The target was a DnaA domain-containing protein from Candidatus Pelagibacteraceae, named for its relationship to the bacterial initiator of chromosomal replication. Its site was a largely helical surface, with exposed aromatic and aliphatic side chains bordered by lysines.

Target sequence: MTEQQIFNFKSSSAYLEDNFIKDISNKEALNFFSNFPKWDNKLINLYGEKKSGKTFLLNIFKKKHNFLYLDNIIEFEKNFENLFCEEKLIIDNILIDEHKMFSLINHFKLHNKHLIISSRTPLTSHDINLKDLSSRLKEFYLLEIKNPSDDLVYSLIIKYFSDNQVIIRKELIENIVKKIDRSYLRINDFLYKLNNLSIIKKKKIDYKLINEVFDSMI

Starting design, a 65-residue minibinder: NSSEESREAALEAKGFLQSLFIQKDAMLEDYLEQNGDTPEAEAEFEEFFGDLVEETEEFIREAEQ

Predicted starting complex, target first:
């Protein structure tokens, strides 16, 4: 237990230097949001799976840039008429009546106002009956938030074990990257469970232990 | 269970936070390439990055209460 927890800091540092991030995860979206308010397009569709990190980007705009945030259809309906008085609006994953959505989008476009619509899939892929709305949705600037890239997952694993002072072979990390679900939640849950199991069994991390944790997470 | 949901939310946020620090230098380099390598552009990036870190850290604190 204590031997496995004794950290070889030089080994981990050298590995991080060799495996710096070459491809920024979600580069396009991060660059676009970092350039606010220097946006040429003010109608934005930020799309990605739940737990993809969209929430944290939206929080900046909600809390620091005074965007009104709506994630509830009941609140949307109650406040619909008042939305036309807003300058900056976020609509987060709400299924809205097509005529209301068309009216709202037209107003925000005509008045050069900021509208961010967050969704699980691109708005242009949605089954839209109102042709005028379908046309307006094509004017949105589409930004995808993907789950972490392979390189980022690899670096996250290295950092976790470095922070916990655990020595782990490169080949084992590569095996984990190949198998692990690409979400921040699943990655951290796996690493916590793997480290705890190693401590409980007083064994160094190996393929058997890794597989045991993966099997427990079905 | 709201306690388990809070635990999962905190774990997600902690992972996202670590991803920001891992990627910071690359993100800055890319920002400067697009906006010019000036002190003003660096300050703009640092403000955005700092805000993202701060809001993520606050989210973690709230989830762990």
């Amino acid at each position: 237990m204590t031997e496995q927890q004794i950290f070889n800091f030089k080994s981990s540092s050298a590995y991080l230097e060799d495996n710096f991030i070459k491809d920024i995860s979600n580069k396009e979206a991060l660059n676009f949001f970092s350039n606010f308010p220097k946006w040429d397009n003010k109608l934005i569709n930020l799309y990605g799976e739940k737990k993809s990190g969209k929430t944290f980007l939206l929080n900046i705009f909600k809390k620091k840039h005074n965007f009104l945030y709506l994630d509830n259809i009941i609140e949307f309906e109650k406040n619909f008429e008042n939305l036309f008085c807003e300058e900056k609006l976020i609509i987060d994953n709400i299924l809205i009546d097509e005529h209301k959505m068309f009216s709202l989008i037209n107003h925000f476009k005509l008045h050069n106002k900021h509208l961010i619509i967050s969704s699980r899939t691109p708005l242009t892929s949605h089954d839209i009956n109102l042709k005028d709305l379908s046309s307006r949705l094509k004017e949105f600037y589409l930004l995808e938030i993907k789950n972490p890239s392979d390189d980022l997952v690899y670096s996250l694993i290295i950092k976790y074990f470095s922070d916990n002072q655990v020595i782990i072979r490169k080949e084992l990390i590569e095996n984990i990257v190949k198998k692990i679900d690409r979400s921040y939640l699943r990655i951290n849950d796996f690493l916590y469970k793997l480290n705890n199991l190693s401590i409980i069994k007083k064994k160094k991390i190996d393929y058997k232990l890794i597989n045991e944790v993966f099997d427990s997470m079905i | 269970n709201s306690s388990e949901e809070s635990r999962e939310a905190a774990l997600e946020a902690k992972g996202f936070l670590q991803s920001l620090f891992i990627q910071k230098d690359a993100m800055l380099e890319d920002y400067l390439e697009q906006n010019g390598d000036t002190p003003e552009a660096e300050a703009e990036f640092e403000e955005f990055f700092g805000d993202l870190v701060e809001e993520t850290e606050e989210f973690i604190r709230e989830a762990e209460q």

All structures were computed, so every effect on binding described here was a prediction rather than a measurement. The binder's first helix ran from target Leu185 and Tyr184 past Leu156 to Ile24 and Lys27, while its second lay over target Phe56 and Ile60. Every change was made in the binder, each time on the best design so far.

The first mutant carried methionine in place of Asp51, which had formed a salt bridge with target Lys64, and leucine in place of Thr56, which had rested on target Phe56. The call for this pair was that predicted binding stayed about flat, and the starting design was retained. Met51 lay against target Ile60 and Lys64, and Leu56 still met Phe56. Added nonpolar contact may have offset the lost charge pair.

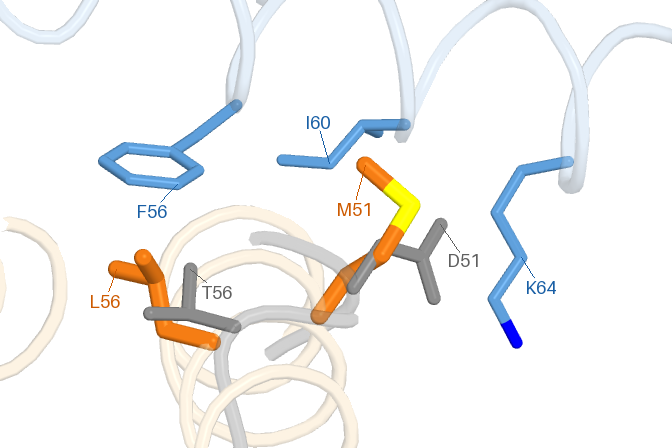
Methionine in place of Asp51 and leucine in place of Thr56, with old side chains gray, new ones orange, and target Phe56, Ile60 and Lys64 blue. These views use one predicted model apiece and draw its polar contacts as dashes; the description keeps to bonds found in a majority of the models.

Next came phenylalanine in place of Ser19 and glutamate in place of Asp30. The serine had touched target Leu152 and hydrogen-bonded to Tyr184; the aspartate had paired with target Lys27 and hydrogen-bonded to Asn31. Predicted affinity was classed as severely compromised. The binder could not be placed reliably, so crowding by a ring in a serine-sized space remained only a conjecture.

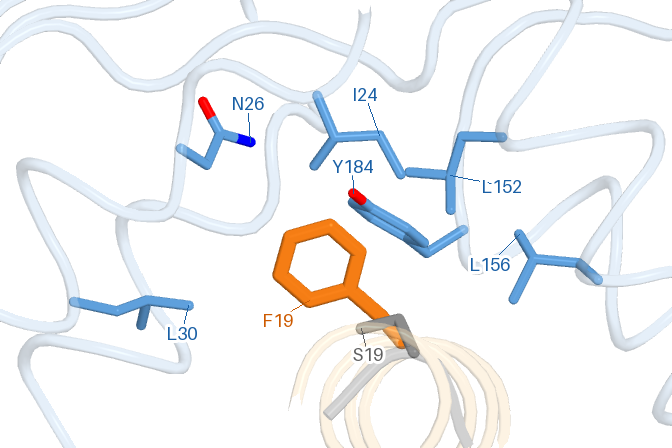
Phenylalanine in place of Ser19, with target residues including Leu152, Leu156 and Tyr184.

Another mutant had alanine in place of Leu11, which had contacted target Leu185 and Asn188, and glycine in place of Ala13, which had touched target Phe56. With these changes, binding was expected to increase relative to the starting design, and both were carried forward. Ala11 rested on target Asn188, while Gly13 only grazed Phe56. Smaller side chains perhaps let the helix settle better, though the contacts offered no clear explanation.

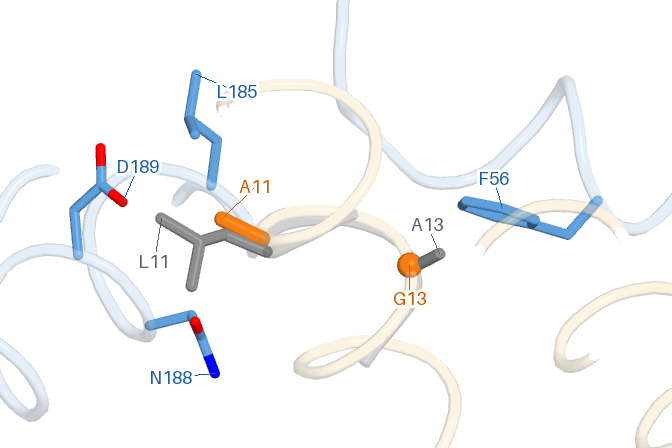
Alanine in place of Leu11 and glycine in place of Ala13, with target Phe56, Leu185, Asn188 and Asp189.

Methionine in place of Phe16, valine in place of Ile22 and serine in place of Ala26 were tried together. Phe16 had touched target Gly53, Phe56 and Tyr184, Ile22 the patch around target Leu152 and Leu156, and Ala26 target Ile24. The call was that predicted binding fell steeply. Met16 and Val22 kept part of the old packing, Ser26 met target Phe20 and hydrogen-bonded to Lys27, and binder Glu12 lost its salt bridge with target Lys51. The loss could not be assigned to one change.

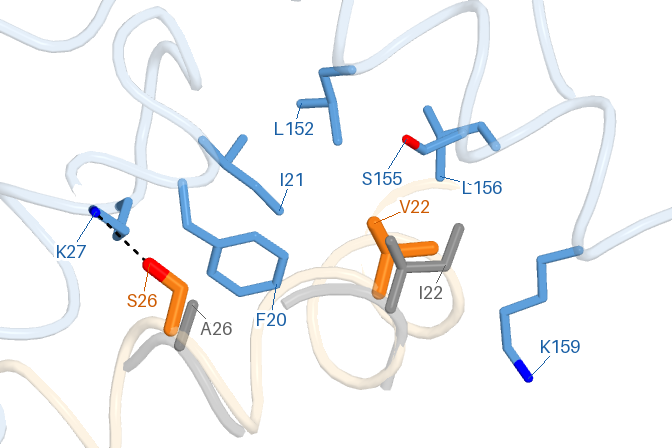
Valine in place of Ile22 and serine in place of Ala26, with target residues including Phe20, Lys27, Leu152 and Lys159.

The following mutant had methionine in place of Ala9, which had no lasting partner, and leucine in place of Gln18, which had hydrogen-bonded to target Lys159. Its modelled affinity was compromised. Leu18 packed against target Leu156, Lys159 and Tyr160, but binder Leu52 left target Phe56 and Leu57, and binder Glu54 lost its bridge to target Lys64. Those losses on the second helix may have outweighed any local gain.

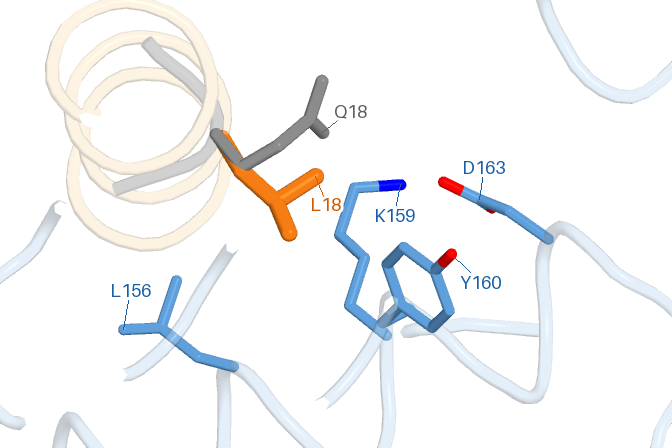
Leucine in place of Gln18, with target Leu156, Lys159, Tyr160 and Asp163.

Earlier changes then recurred in a new combination: methionine in place of Phe16, leucine in place of Gln18 and valine in place of Ile22. The old residues had spanned the target from Phe56 and Tyr184 to Leu156 and Lys159. Once these were combined, binding was expected to increase, and this became the best design so far. Met16 lay on target Phe56 and Tyr184, while Leu18 and Val22 shared target Leu156 and Lys159. Binder Glu58 gained a salt bridge with target Lys63 as Glu12 lost its own. Leucine plausibly suited the nonpolar patch, including the lysine's hydrocarbon stem. The earlier setbacks might have reflected Ser26 and Met9, or a need for these changes to act together.

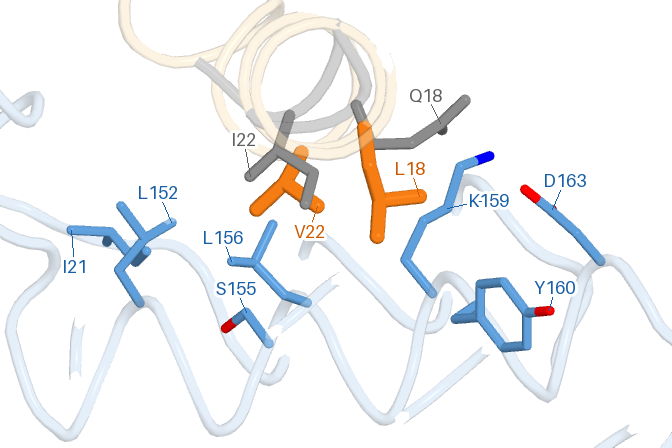
Valine in place of Ile22 and leucine in place of Gln18, with target residues including Leu156, Lys159 and Tyr160.

Leucine in place of Glu8 came with glutamine in place of both Asp30 and Glu58. Glu8 had leaned on target Leu185, and the other acids had paired with target Lys27 and Lys63, respectively. The prediction was that binding went sharply down. Leu8 still met Leu185, but the binder shifted, Gln30 hydrogen-bonded to target Asn31, and Gln58 held Lys63 by a hydrogen bond alone. Binder Arg7 also approached target Lys193. Lost salt bridges and new repulsion probably both contributed.

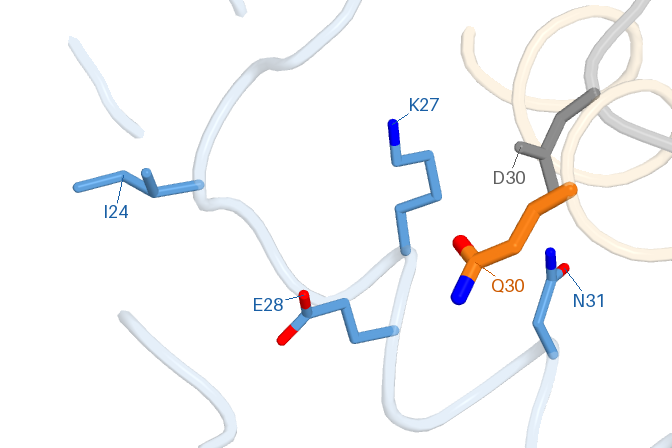
Glutamine in place of Asp30, with target Ile24, Lys27, Glu28 and Asn31.

The next mutant put glutamate in place of Gln34, which had brushed target Asn31, and tryptophan in place of Phe48, which had covered target Ser34. Computed affinity was classed as improved, and both changes were kept. Glu34 found no regular partner, and Trp48 stayed on Ser34. The broader ring may have covered that edge better, or the added charge may have suited the nearby lysines; neither was tested alone.

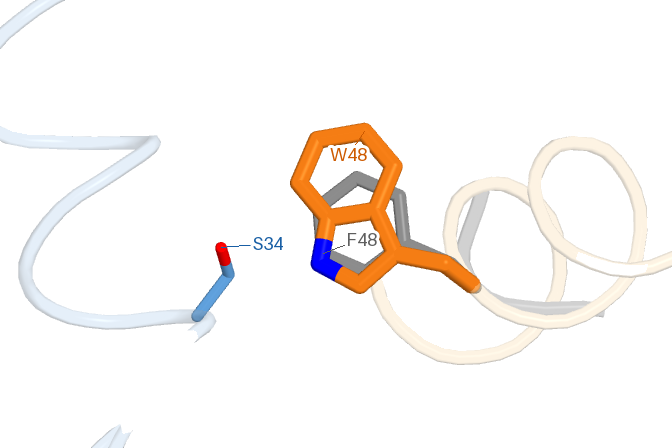
Tryptophan in place of Phe48, with target Ser34.

On the second helix, lysine in place of Glu47 accompanied isoleucine in place of Glu55. Only Glu55 had steadily engaged the target, touching Ile60 and pairing with Lys64. With this pair, binding was expected to decrease relative to the best design so far. Ile55 preserved the packing but not the salt bridge, a likely cost that a new bridge from binder Glu8 to target Lys51 apparently did not repay.

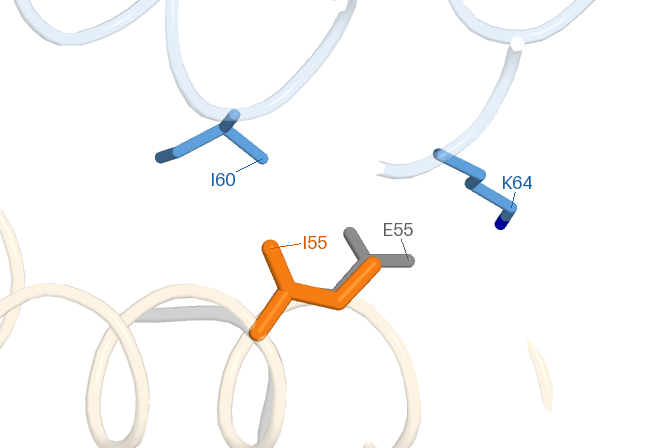
Isoleucine in place of Glu55, with target Ile60 and Lys64.

Glutamine in place of Phe21, which had skimmed target Lys159, was paired with leucine in place of Phe59, which had sat against target Phe56, Asn59 and Ile60. The call was that predicted binding stayed roughly flat, and neither change was adopted. Gln21 remained peripheral, and Leu59 reached the same partners as the ring, suggesting that aromaticity was not essential there.

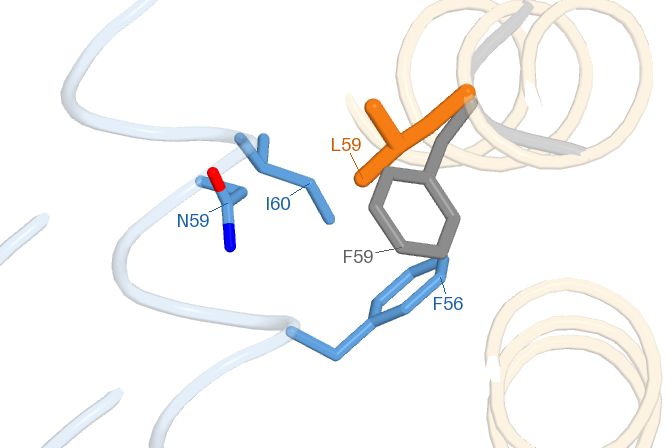
Leucine in place of Phe59, with target Phe56, Asn59 and Ile60.

A further mutant carried phenylalanine in place of Glu8, isoleucine in place of Glu12 and tryptophan in place of Asp30. Both glutamates had touched target Leu185, while the aspartate had met target Ile24 and bridged to Lys27. Predicted affinity was heavily compromised. The packing survived and extended to target Phe56 and Asn31, but the salt bridge vanished. Hydrophobic bulk seemed a poor substitute for negative charge at this lysine-rich site.

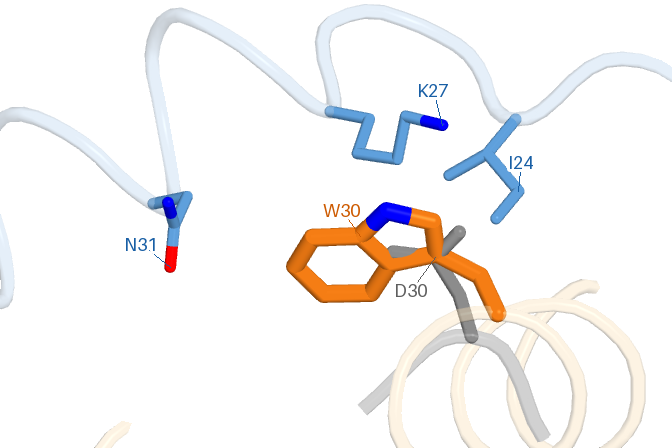
Tryptophan in place of Asp30, with target Ile24, Lys27 and Asn31.

Proline in place of Phe21 was tried with glutamate in place of Ala26. The old contacts had been faint, Phe21 with target Lys159 and Ala26 with target Ile21 and Ile24. Once both changes were made, binding was expected to fall far below that of the best design so far. Glu26 formed a salt bridge with target Lys27, yet binder Met27 and Asp30 left target Ile24, and binder Gln23 lost its hydrogen bond to the backbone of target Ser25. Proline may have distorted the helix, or the longer side chain at position 26 may have displaced it.

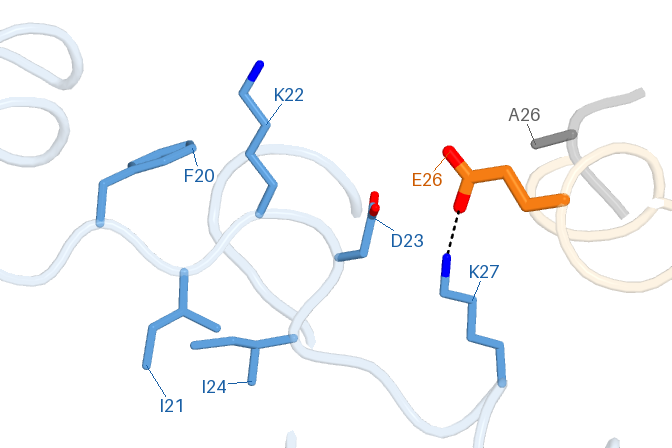
Glutamate in place of Ala26, with target residues including Phe20, Ile21, Ile24 and Lys27.

The same lightly engaged positions then received glutamine in place of Phe21 and serine in place of Ala26, alongside tyrosine in place of Phe49, which had no persistent target contact. The call was that modelled binding went down. Ser26 hydrogen-bonded to target Lys27, and the same contacts with target Ile24 and Ser25 disappeared. Their loss without proline cast suspicion on a polar residue at position 26.

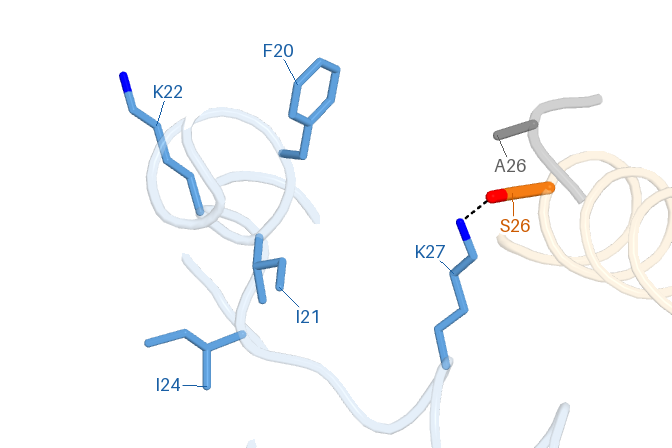
Serine in place of Ala26, with target residues including Phe20, Ile24 and Lys27.

Asparagine in place of Lys14, glutamate in place of Asp30 and isoleucine in place of Glu62 followed. Lys14 had grazed target Asn188, and the acids had paired with target Lys27 and Lys63, respectively. Computed affinity was classed as greatly compromised. Asn14 and Glu30 kept the old contacts, whereas Ile62 scarcely reached Lys63. That missing salt bridge was a plausible cause, although both mutants containing Glu30 had fared badly, so side-chain length might also have mattered.

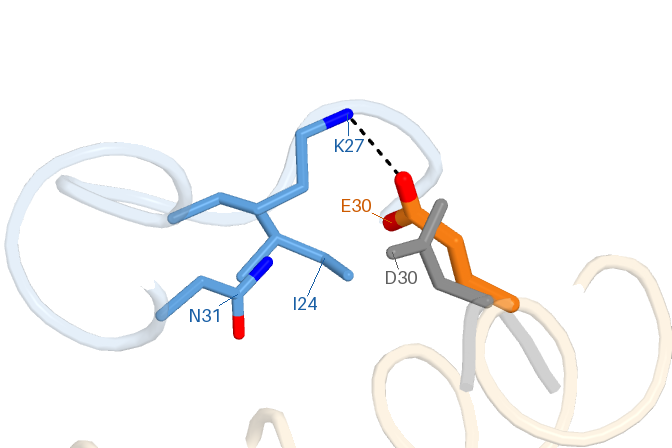
Glutamate in place of Asp30, with target Ile24, Lys27 and Asn31.

Another mutant combined lysine in place of Arg7, glycine in place of Lys14 and valine in place of Leu18. Arg7 had bridged to target Asp189, Lys14 had brushed target Asn188, and Leu18 had covered target Leu156, Lys159 and Tyr160. With these changes, binding was expected to decrease greatly. No dependable bound arrangement emerged to explain why. Glycine and valine both favor helices less than the residues they replaced, so the first helix may have been weakened.

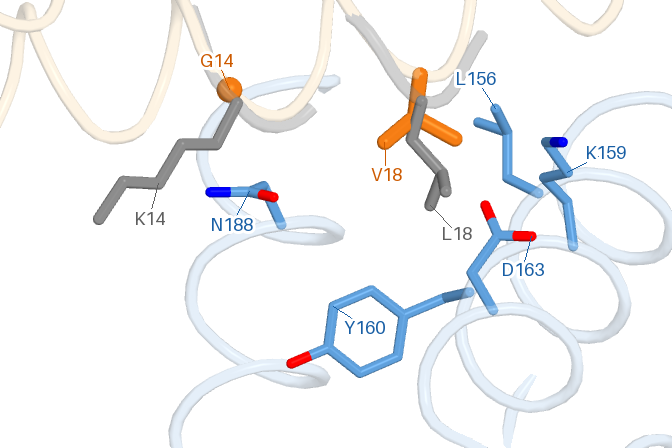
Valine in place of Leu18 and glycine in place of Lys14, with target residues including Leu156, Lys159, Tyr160 and Asn188.

Serine in place of Ala26 returned with isoleucine in place of Leu52. The alanine had lightly touched target Ile21 and Ile24, and the leucine target Ile60. Predicted affinity was compromised. Ile52 remained marginal, while Ser26 met target Phe20 and hydrogen-bonded to Lys27. Every polar replacement of Ala26 had accompanied a loss, suggesting that a new bond to this lysine did not cover its cost, though none was examined alone.

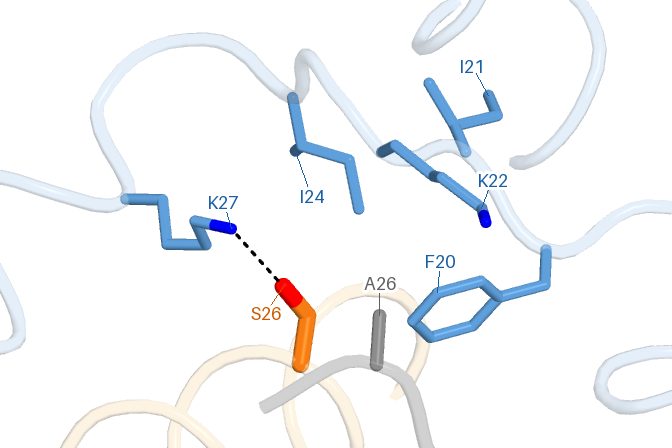
Serine in place of Ala26, with target Phe20, Ile21, Lys22, Ile24 and Lys27.

Isoleucine in place of Val22 was joined by methionine in place of Phe59. The valine had nestled among target Leu152, Ser155, Leu156 and Lys159, and the ring against target Phe56, Asn59 and Ile60. The call was that predicted binding dropped sharply. Both replacements kept those partners, and Ile22 added target Ile21, so the contacts did not account for the result.

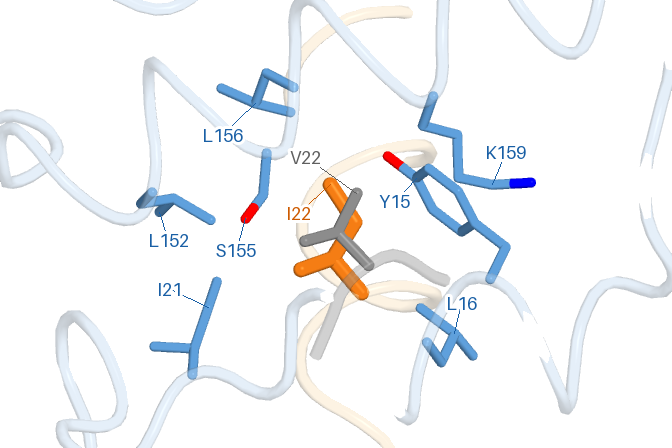
Isoleucine in place of Val22, with target residues including Ile21, Leu152, Ser155, Leu156 and Lys159.

Glycine in place of Glu8, which had rested on target Leu185, came with lysine in place of Glu29, which had no stable partner. Modelled affinity was classed as compromised. Gly8 hardly reached Leu185, and binder Arg7 lost its salt bridge with target Asp189, although binder Asp25 gained contact with target Phe20. Glycine may have loosened the start of the helix, and the more positive charge may have suited the target less well.

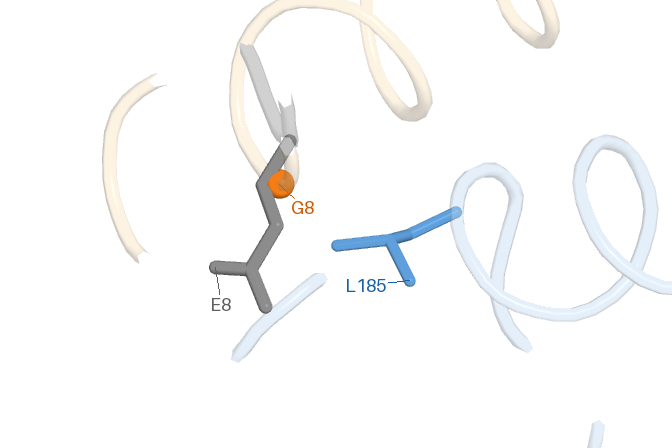
Glycine in place of Glu8, with target Leu185.

The best design overall was therefore the mutant that added Glu34 and Trp48 to the previously retained Ala11, Gly13, Met16, Leu18 and Val22. It was predicted to bind far better than the starting design, with a confidently modelled interface.

Final sequence: NSSEESREAAAEGKGMLLSLFVQKDAMLEDYLEENGDTPEAEAEFEEWFGDLVEETEEFIREAEQ

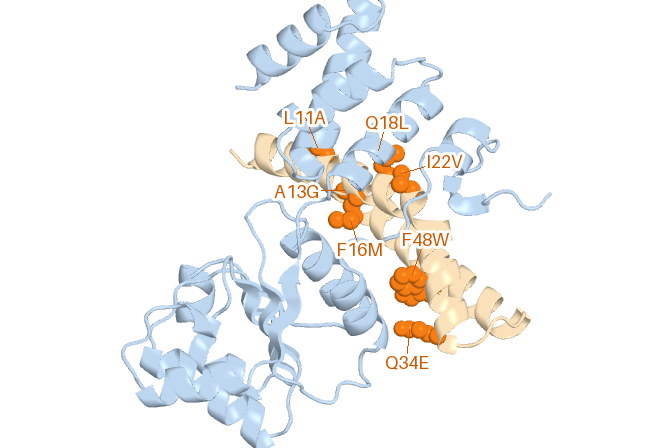
The whole final complex, with the target pale blue, the binder pale orange, and side chains that differ from the start as orange spheres.

The predictions favored a binder with a closely fitted nonpolar center. On the first helix, Met16 and a small Ser19 lay against target Tyr184, while Leu18 and Val22 covered target Leu156 and Lys159. On the second, phenylalanine or apparently leucine at position 59 suited target Phe56 and Ile60, and Trp48 covered target Ser34. Small residues at binder positions 11 and 13 were favored as a pair. Binder Gln23 held the backbone of target Ser25, and binder Met27 lay on target Ile24.

Around that center, the predictions favored complementary charges: binder Asp30 for target Lys27, binder Glu55 for target Lys64, binder Glu58 and Glu62 for target Lys63, and binder Arg7 for target Asp189. Since changes always came in groups, preferences at single positions remained inferences. The changes to avoid appeared to be trading those acids for neutral or hydrophobic residues, adding bulk at position 19, replacing Ala26 with a polar residue, combining Ile22 with Met59, and putting proline at position 21 or glycine at position 8 or 14.